Client: I have a nanobody (VHH) designed against a KfrA N-terminal DNA-binding domain-containing protein from Vibrionaceae.

The target sequence, possibly a single domain, is: MASQERTDQLIKLVKKAGSVRKAERIINDFKGVAPTKSSIDRALRGSGTDYSVQCIIDDLTNAIAMTNQD

The starting design is: QVQLVETGGGLVQAGGSLRLSCAASGRTISPYRMAWFRQAPGTEREFVALIKRGGRTNYADSVKGRFVISRDNDKNMAYLQMNSLKSEDTAIYYCGARLSNPNNPNSPLRRRVYWGQGTQVTVSS

Co-folded model of the target and the binder:
């Protein structure tokens, strides 16, 4: 189980991206690969390891930085 | 589609300066937002600076006041002026490009971020 702190951080990032589908899309646009929608959904529910959730957090943070609305 | 090549990395003493250049080819950069990211060993790539097609900029807190991103659309170049360098700035620096307003969001090639190969910056104490 991932920490609640990481889960809460991921929830905020996914809200900023707009949806799980958009989060997956912008990560893929950023680096050419992405966690699946189902992997992100499980992480949002507190499943997965601290490592796996942190990887999604890092990917999404970077992708959002490049995707900011003009 | 767009190819990016970074230059200007090297070894510099703390407190010194470097200017990184990002040369683009294949397409003009004018409709693109341009960014610099960096990656130190054992860490994930992190955001450094971004310049939008209209010239508005955004910086990571760790580099504000020290780094300046700029673009020259006529030369198809983006730049990162790095001043007051610290050992913590040691990393591989990557130039990235993405269309600012992709006209077709269902076209993956128009949404993707294009990356250069990176240039090493090493700051010694």
């Amino acid at each position: 189980m991932a920490s609640q702190e990481r889960t809460d951080q991921l929830i905020k990032l996914v809200k900023k991206a707009g949806s799980v589908r958009k989060a997956e899309r912008i990560i893929n646009d950023f680096k050419g690969v992405a966690p699946t929608k189902s992997s992100i959904d499980r992480a949002l529910r507190g499943s997965g390891t601290d490592y796996s959730v942190q990887c999604i957090i890092d990917d999404l943070t970077n992708a959002i930085a490049m995707t900011n609305q003009d | 589609q767009v190819q990016l090549v970074e230059t200007g990395g090297g070894l510099v003493q703390a407190g010194g300066s470097l200017r990184l250049s990002c040369a683009a080819s294949g397409r003009t950069i004018s409709p693109y937002r341009m960014a610099w990211f960096r990656q130190a060993p054992g860490t994930e790539r992190e955001f450094v600076a971004l310049i939008k097609r209209g010239g508005r900029t955004n910086y990571a807190d760790s580099v504000k006041g020290r780094f300046v991103i700029s673009r020259d659309n006529d030369k198809n170049m983006a730049y990162l002026q790095m001043n007051s360098l610290k050992s913590e700035d040691t990393a591989i620096y990557y130039c990235g490009a993405r269309l600012s307003n992709p006209n077709n969001p269902n076209s993956p090639l128009r949404r993707r971020v294009y990356w250069g190969q990176g240039t090493q910056v090493t700051v010694s104490s």

How does it sit on the target?

Consultant: All structures and effects on binding here come from computation, not experiment. Numbering runs sequentially along each chain, with no antibody scheme.

The nanobody covers a helical patch around target F30 and M66. Its framework residues F37 and W115 lie against target F30, and F47 against target A65. Binder R33, A35, F37, L50, R98 and V113 surround target M66. On one side, R33 in CDR1 and K52 in CDR2 form salt bridges to D70, at the tip of the target's tail. On the other, R111 in CDR3 pairs with target D29. Each step is compared with the baseline, the best design so far.

Client: Is binding to the target preserved in the R33K+K52I variant?

Consultant: Preserved and improved, by prediction, so this becomes the baseline. K33 keeps the arginine's salt bridge to target D70 and its hydrogen bonds to the backbone of target M66 and N68. I52 gives up its salt bridge and a hydrogen bond to target Q69, but still rests on D70. One positive partner may be enough there, though neither substitution can take the credit alone.

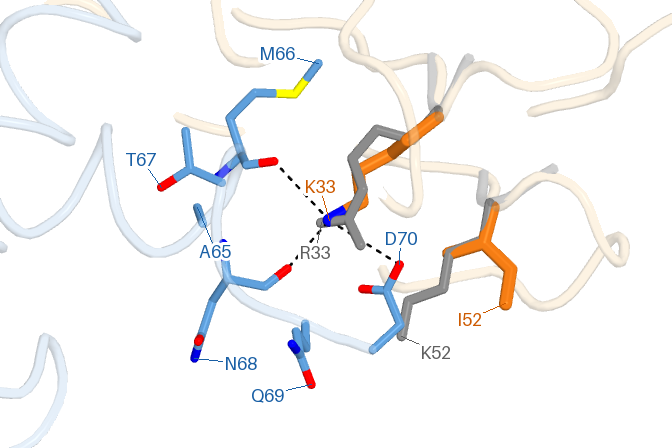
R33K+K52I beside target residues A65 to D70, with old side chains gray, new ones orange and target residues blue. In every panel, a dashed line is a polar contact in that particular model; the text follows the consensus of the predictions, so the two can differ.

Client: Is binding gained or reduced with I52S+R98Y?

Consultant: Sharply reduced in the prediction, with no reliable pose. Serine shortens the side chain resting on target D70, while tyrosine puts a rigid ring where R98 in CDR3 meets target M66 and T67. Either could be responsible.

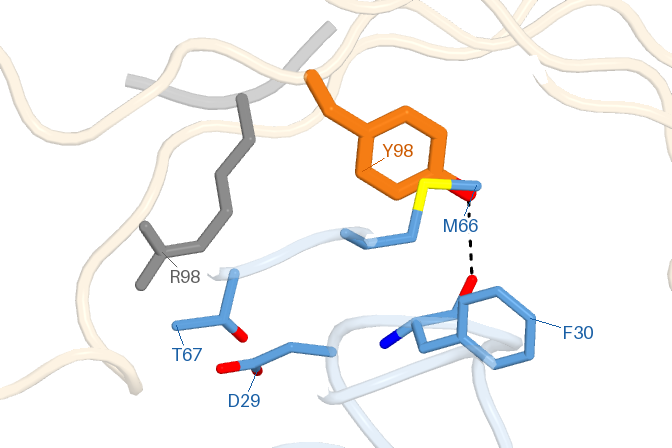
R98Y with target D29, F30, M66 and T67.

Client: Should R98Q be avoided?

Consultant: No, it boosts predicted binding and joins the baseline. Q98 keeps contact with target M66 but lets go of T67. Binder K33 gains a hydrogen bond to that threonine's backbone and packs against target D70. The shorter, neutral glutamine may leave the lysine more room to settle.

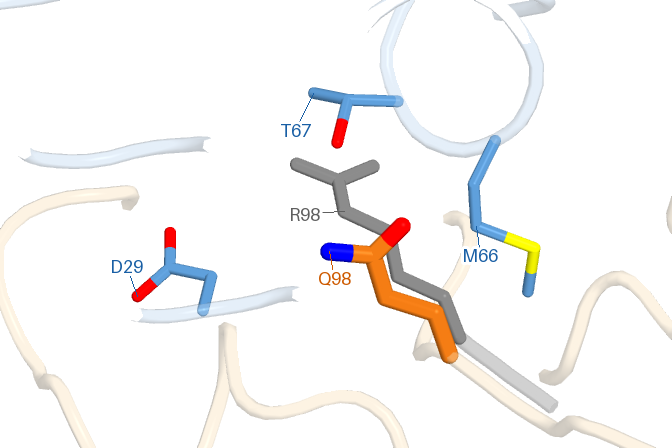
R98Q with target D29, M66 and T67.

Client: Does binding survive G96E+Q98R?

Consultant: No, it's predicted to fall steeply, and no trustworthy pose emerges. Q98R undoes the previous gain, but arginine was compatible with a pose before. That casts suspicion on G96E, which puts a charge where a CDR3 glycine just grazes hydrophobic target M66.

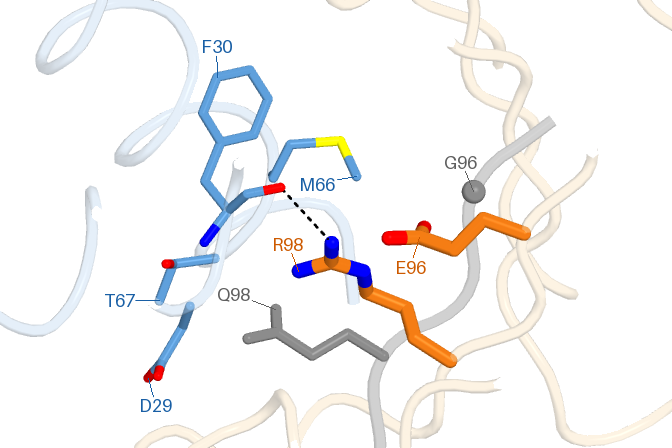
G96E+Q98R with target D29, F30, M66 and T67.

Client: Do we gain or lose binding with S100D+R111V, both in CDR3?

Consultant: We lose, according to the model. V111 still touches target D29 but cannot form the arginine's salt bridge. S100 only brushes target D70, and D100 has no lasting contact. Binder K33 also loses its bridge to D70. New links from binder R56 to target D70 and binder N106 to target R25 apparently don't compensate.

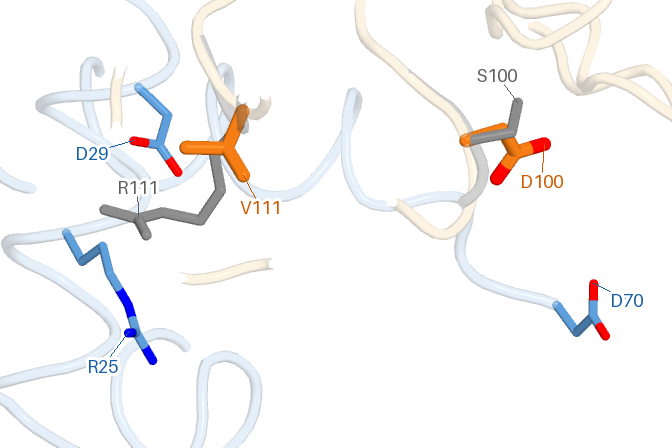
S100D+R111V with target R25, D29 and D70.

Client: Should I steer clear of L50F+G96I?

Consultant: Yes, computed binding drops heavily, and the pose is uncertain. L50 in CDR2 lies against target M66 and Q69, and G96 also borders M66. Enlarging both may crowd the methionine.

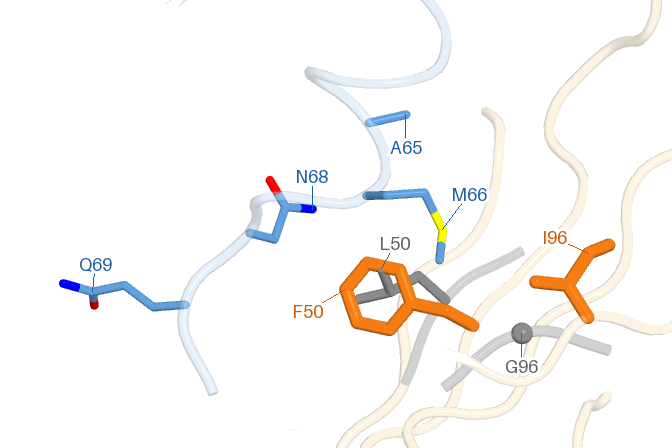
L50F+G96I with target A65, M66, N68 and Q69.

Client: Is binding preserved with I52M+V113E?

Consultant: No, it's expected to be much weaker, with no dependable pose. In the baseline, I52 touches target Q69, while V113 in CDR3 packs against target D29, F30 and M66 and makes a backbone hydrogen bond with D29. Glutamate seems a poor match for an acid and two hydrophobic residues, but the methionine may contribute too.

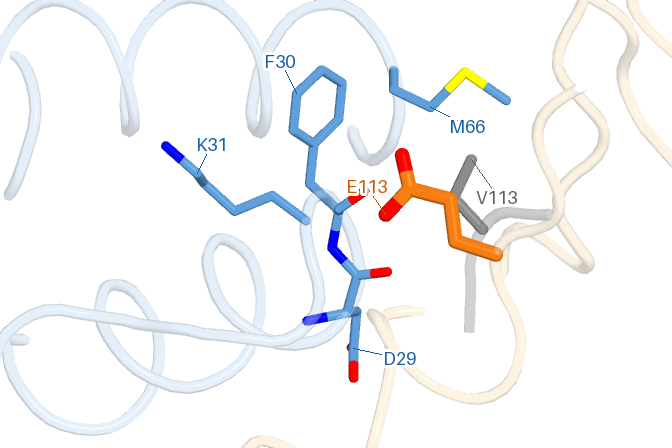
V113E laid onto the earlier design's pose, with target D29, F30, K31 and M66.

Client: Is binding gained or reduced with P31G?

Consultant: Neither; it's about unchanged in the prediction, and the baseline stays. This CDR1 position has no persistent target contact as proline or glycine. Binder K33 loses some packing against target D70, at no evident cost.

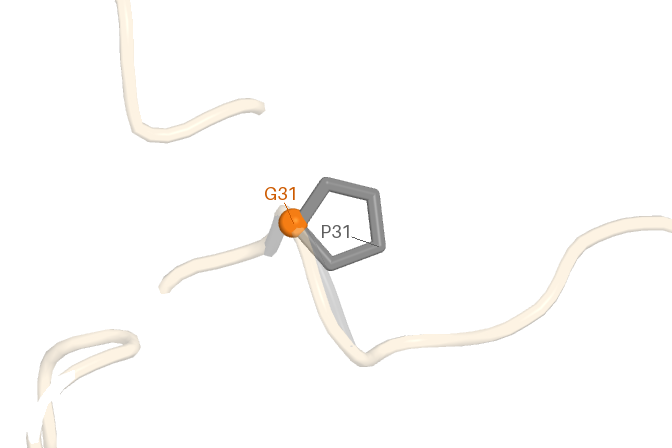
P31G, with no target residue close enough to be drawn.

Client: Should G96I+V113A be avoided?

Consultant: Yes, modelled binding drops a long way. I96 now packs against target M66. A113 keeps the backbone bond to target D29 and touches F30, but no longer packs on D29 or M66. The hydrogen bonds from binder K33 to target T67 and binder N58 to target Q69 disappear too. Moving bulk from one position to the other may shift the target's tail.

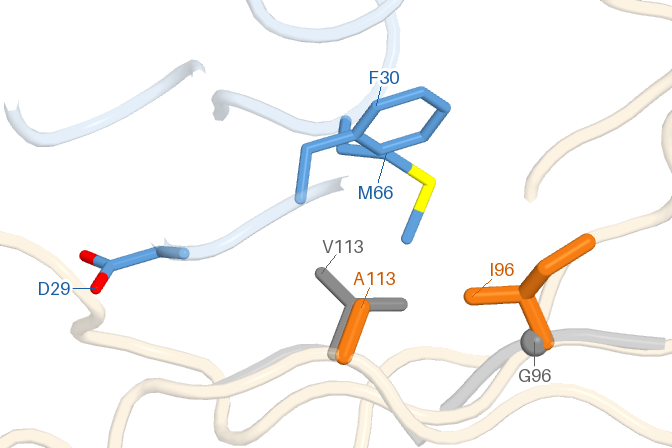
G96I+V113A with target D29, F30 and M66.

Client: Does binding hold up with L50F alone?

Consultant: No, it's predicted to be greatly reduced. Where leucine packs against target M66 and Q69, phenylalanine only skims A65 and N68. Binder K33 loses its salt bridge to target D70 and its hydrogen bond to T67. The ring probably displaces the tail.

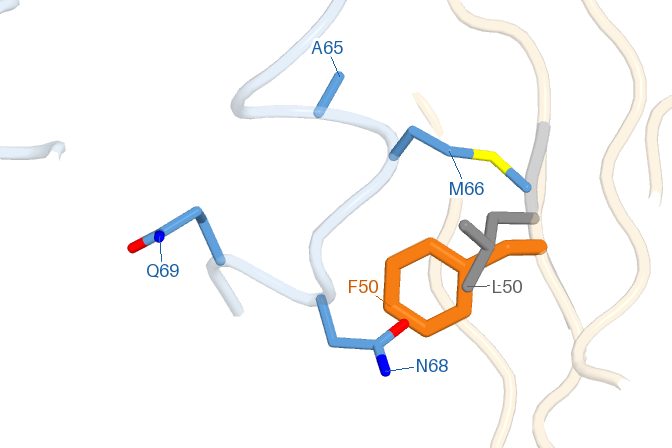
L50F with target A65, M66, N68 and Q69.

Client: Does binding rise or fall with L50F+L99F?

Consultant: It falls far below the baseline in the model. F50 packs against target N68 instead of M66 and Q69. In CDR3, L99 is only at the edge of target D70, and F99 finds no stable contact. Binder K33 gains a bond to the target N68 backbone but again loses T67 and D70, so the second ring offers no rescue.

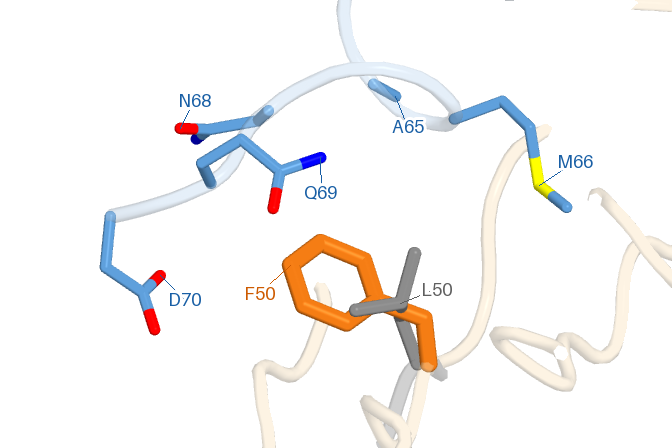
L50F with target A65, M66, N68, Q69 and D70.

Client: Is Q98E one to avoid?

Consultant: Yes, predicted binding plunges, and the binder cannot be placed with confidence. Glutamate is nearly the same shape as the glutamine touching target M66, so charge is the likely problem. An acid would sit poorly by that methionine, on a surface already carrying target D29 and D70.

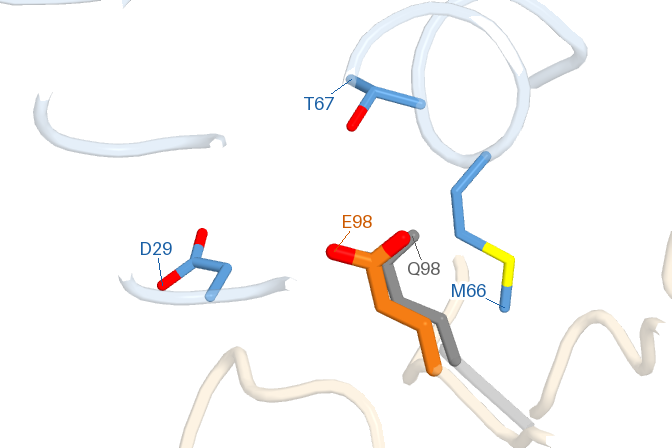
Q98E with target D29, M66 and T67.

Client: Is binding preserved in the K33P variant?

Consultant: No, the computed loss is large, with no convincing pose. Proline can supply neither the salt bridge to target D70 nor the hydrogen bonds to the backbone of target M66 and T67. It may also distort CDR1.

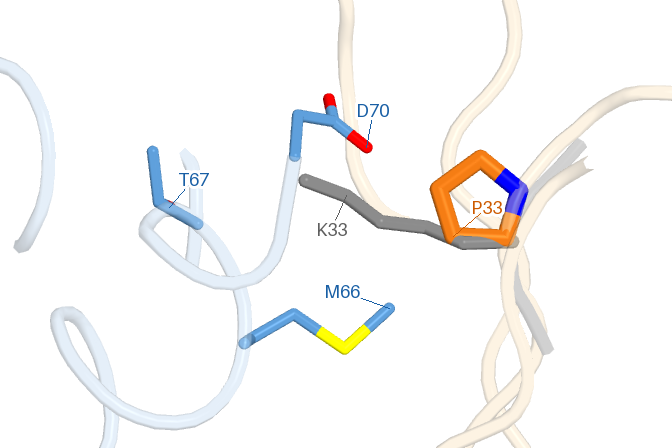
K33P laid onto the earlier design's pose, with target M66, T67 and D70.

Client: Is binding gained or reduced with K33R?

Consultant: Much reduced, by prediction, despite the retained charge. R33 touches target M66 but makes neither the backbone bonds nor the D70 salt bridge. Binder L50, R56 and N58 all lose contacts with target Q69. Arginine does reach D70 in the starting design, so the preference for lysine seems to depend on the neighbors, now I52 and Q98.

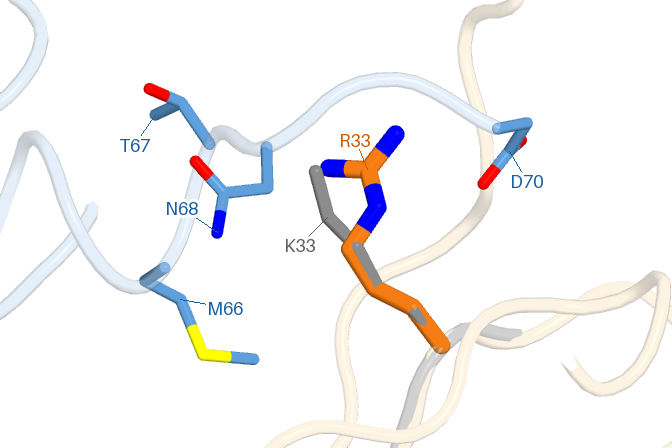
K33R with target M66, T67, N68 and D70.

Client: Should K33Q+R112Y be avoided?

Consultant: Yes, binding is expected to drop severely, and no credible pose appears. Glutamine can donate hydrogen bonds but has no charge to pair with target D70. R112 in CDR3 has only a glancing contact with target D29, so I suspect the lost lysine more, though this pair doesn't separate them.

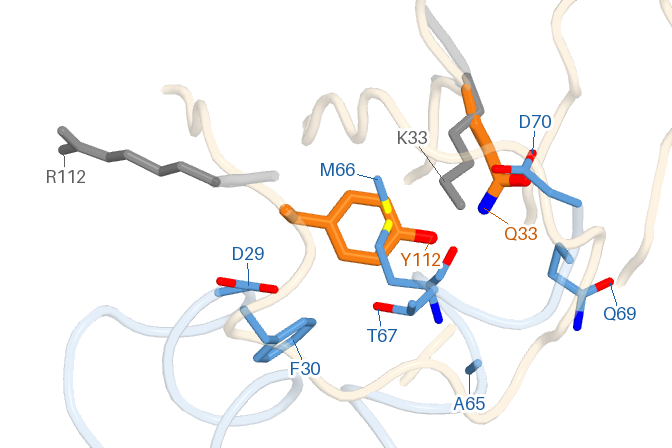
K33Q+R112Y laid onto the earlier design's pose, with target D29, F30, A65, M66, T67, Q69 and D70.

Client: Is binding maintained with N58H+R111M?

Consultant: No, it's reduced in the model. H58 in CDR2 keeps the asparagine's hydrogen bond and packing with target Q69. M111 touches target D29 without a salt bridge, and binder L50 slips off target M66. As with V111, the lost charge pair plausibly costs more than is saved by removing a positive charge near target R25.

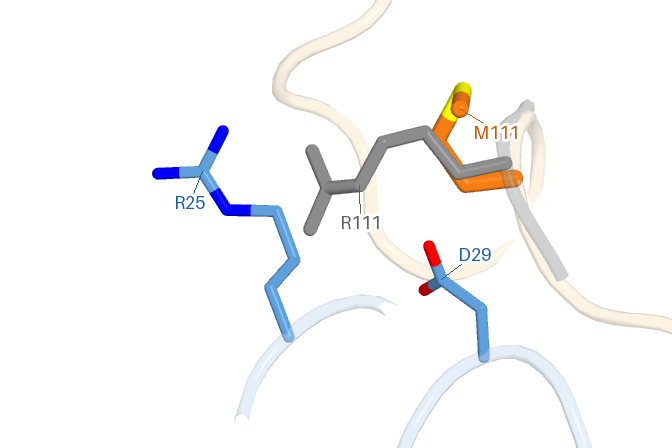
R111M with target R25 and D29.

Client: Is binding gained or reduced with P31G+L50G?

Consultant: Gained, in the prediction, and both substitutions enter the baseline. G31 still has no steady contact, and P31G alone is neutral, which points to L50G. Glycine gives up the leucine's packing on target M66 and hardly touches Q69, but the backbone of binder I51 now hydrogen-bonds to Q69. Binder K33 trades its contacts with target M66 and its packing on D70 for packing on T67, keeping the salt bridge. Removing the side chain probably lets the tail approach CDR2, fitting the opposite result with phenylalanine.

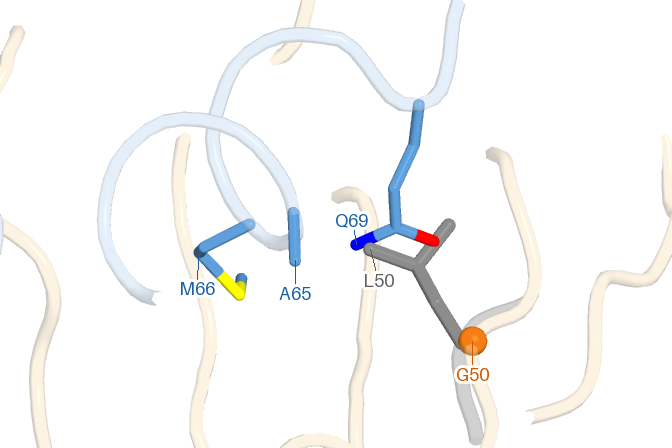
L50G with target A65, M66 and Q69.

Client: Should I avoid R111V+V113F?

Consultant: Yes, predicted binding drops drastically, leaving the pose unresolved. V111 cannot form the salt bridge to target D29, and F113 may be too large for the valine's place against target D29, F30 and M66. An earlier variant with V111 keeps a pose, which hints at the ring, but its baseline differs.

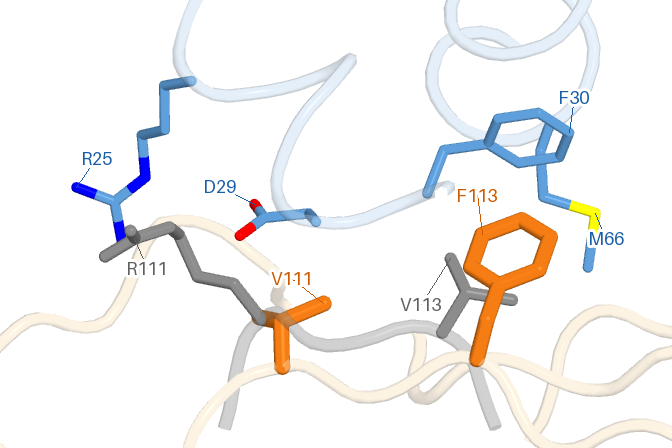
R111V+V113F with target R25, D29, F30 and M66.

Client: Which design comes out best overall?

Consultant: The one carrying P31G+R33K+L50G+K52I+R98Q. It has a confidently modelled interface and is predicted to bind far better than the start.

Its sequence is: QVQLVETGGGLVQAGGSLRLSCAASGRTISGYKMAWFRQAPGTEREFVAGIIRGGRTNYADSVKGRFVISRDNDKNMAYLQMNSLKSEDTAIYYCGAQLSNPNNPNSPLRRRVYWGQGTQVTVSS

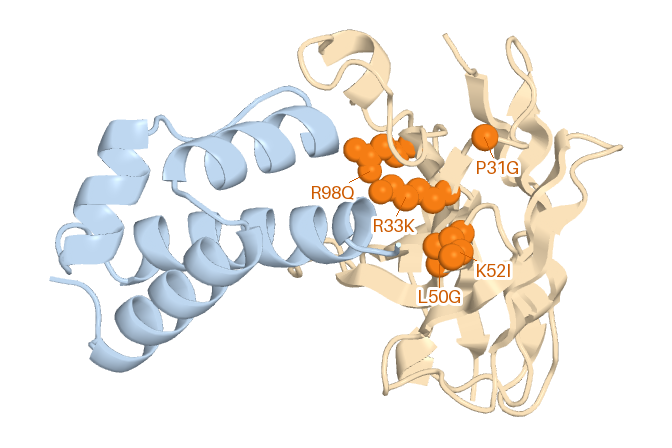
The whole final complex, with the target pale blue, the binder pale orange and side chains that differ from the start as orange spheres.

Client: What does this target want from a binder?

Consultant: The predictions favor a hydrophobic center with a positive charge on each side. Binder A35, F37, V113 and W115 cover target F30 and M66, with F47 on target A65. Of these, only V113 is varied, always alongside another substitution, and its smaller, larger and acidic replacements all appear in much poorer designs.

For the charges, they favor lysine at binder position 33, pairing with target D70 and bonding to the T67 backbone, and arginine at 111, pairing with target D29. The target's tail appears to want room: glycine at binder position 50 accompanies a backbone bond from I51 to target Q69, with I52 packed alongside. At binder position 98, neutral glutamine beats both arginine and glutamate, while position 31 seems to matter little.

They argue against a ring at binder position 50, an acid at 98, and replacing K33, even with arginine. Less certainly, because the evidence comes from paired substitutions, they also discourage enlarging G96 or removing the charge of R111.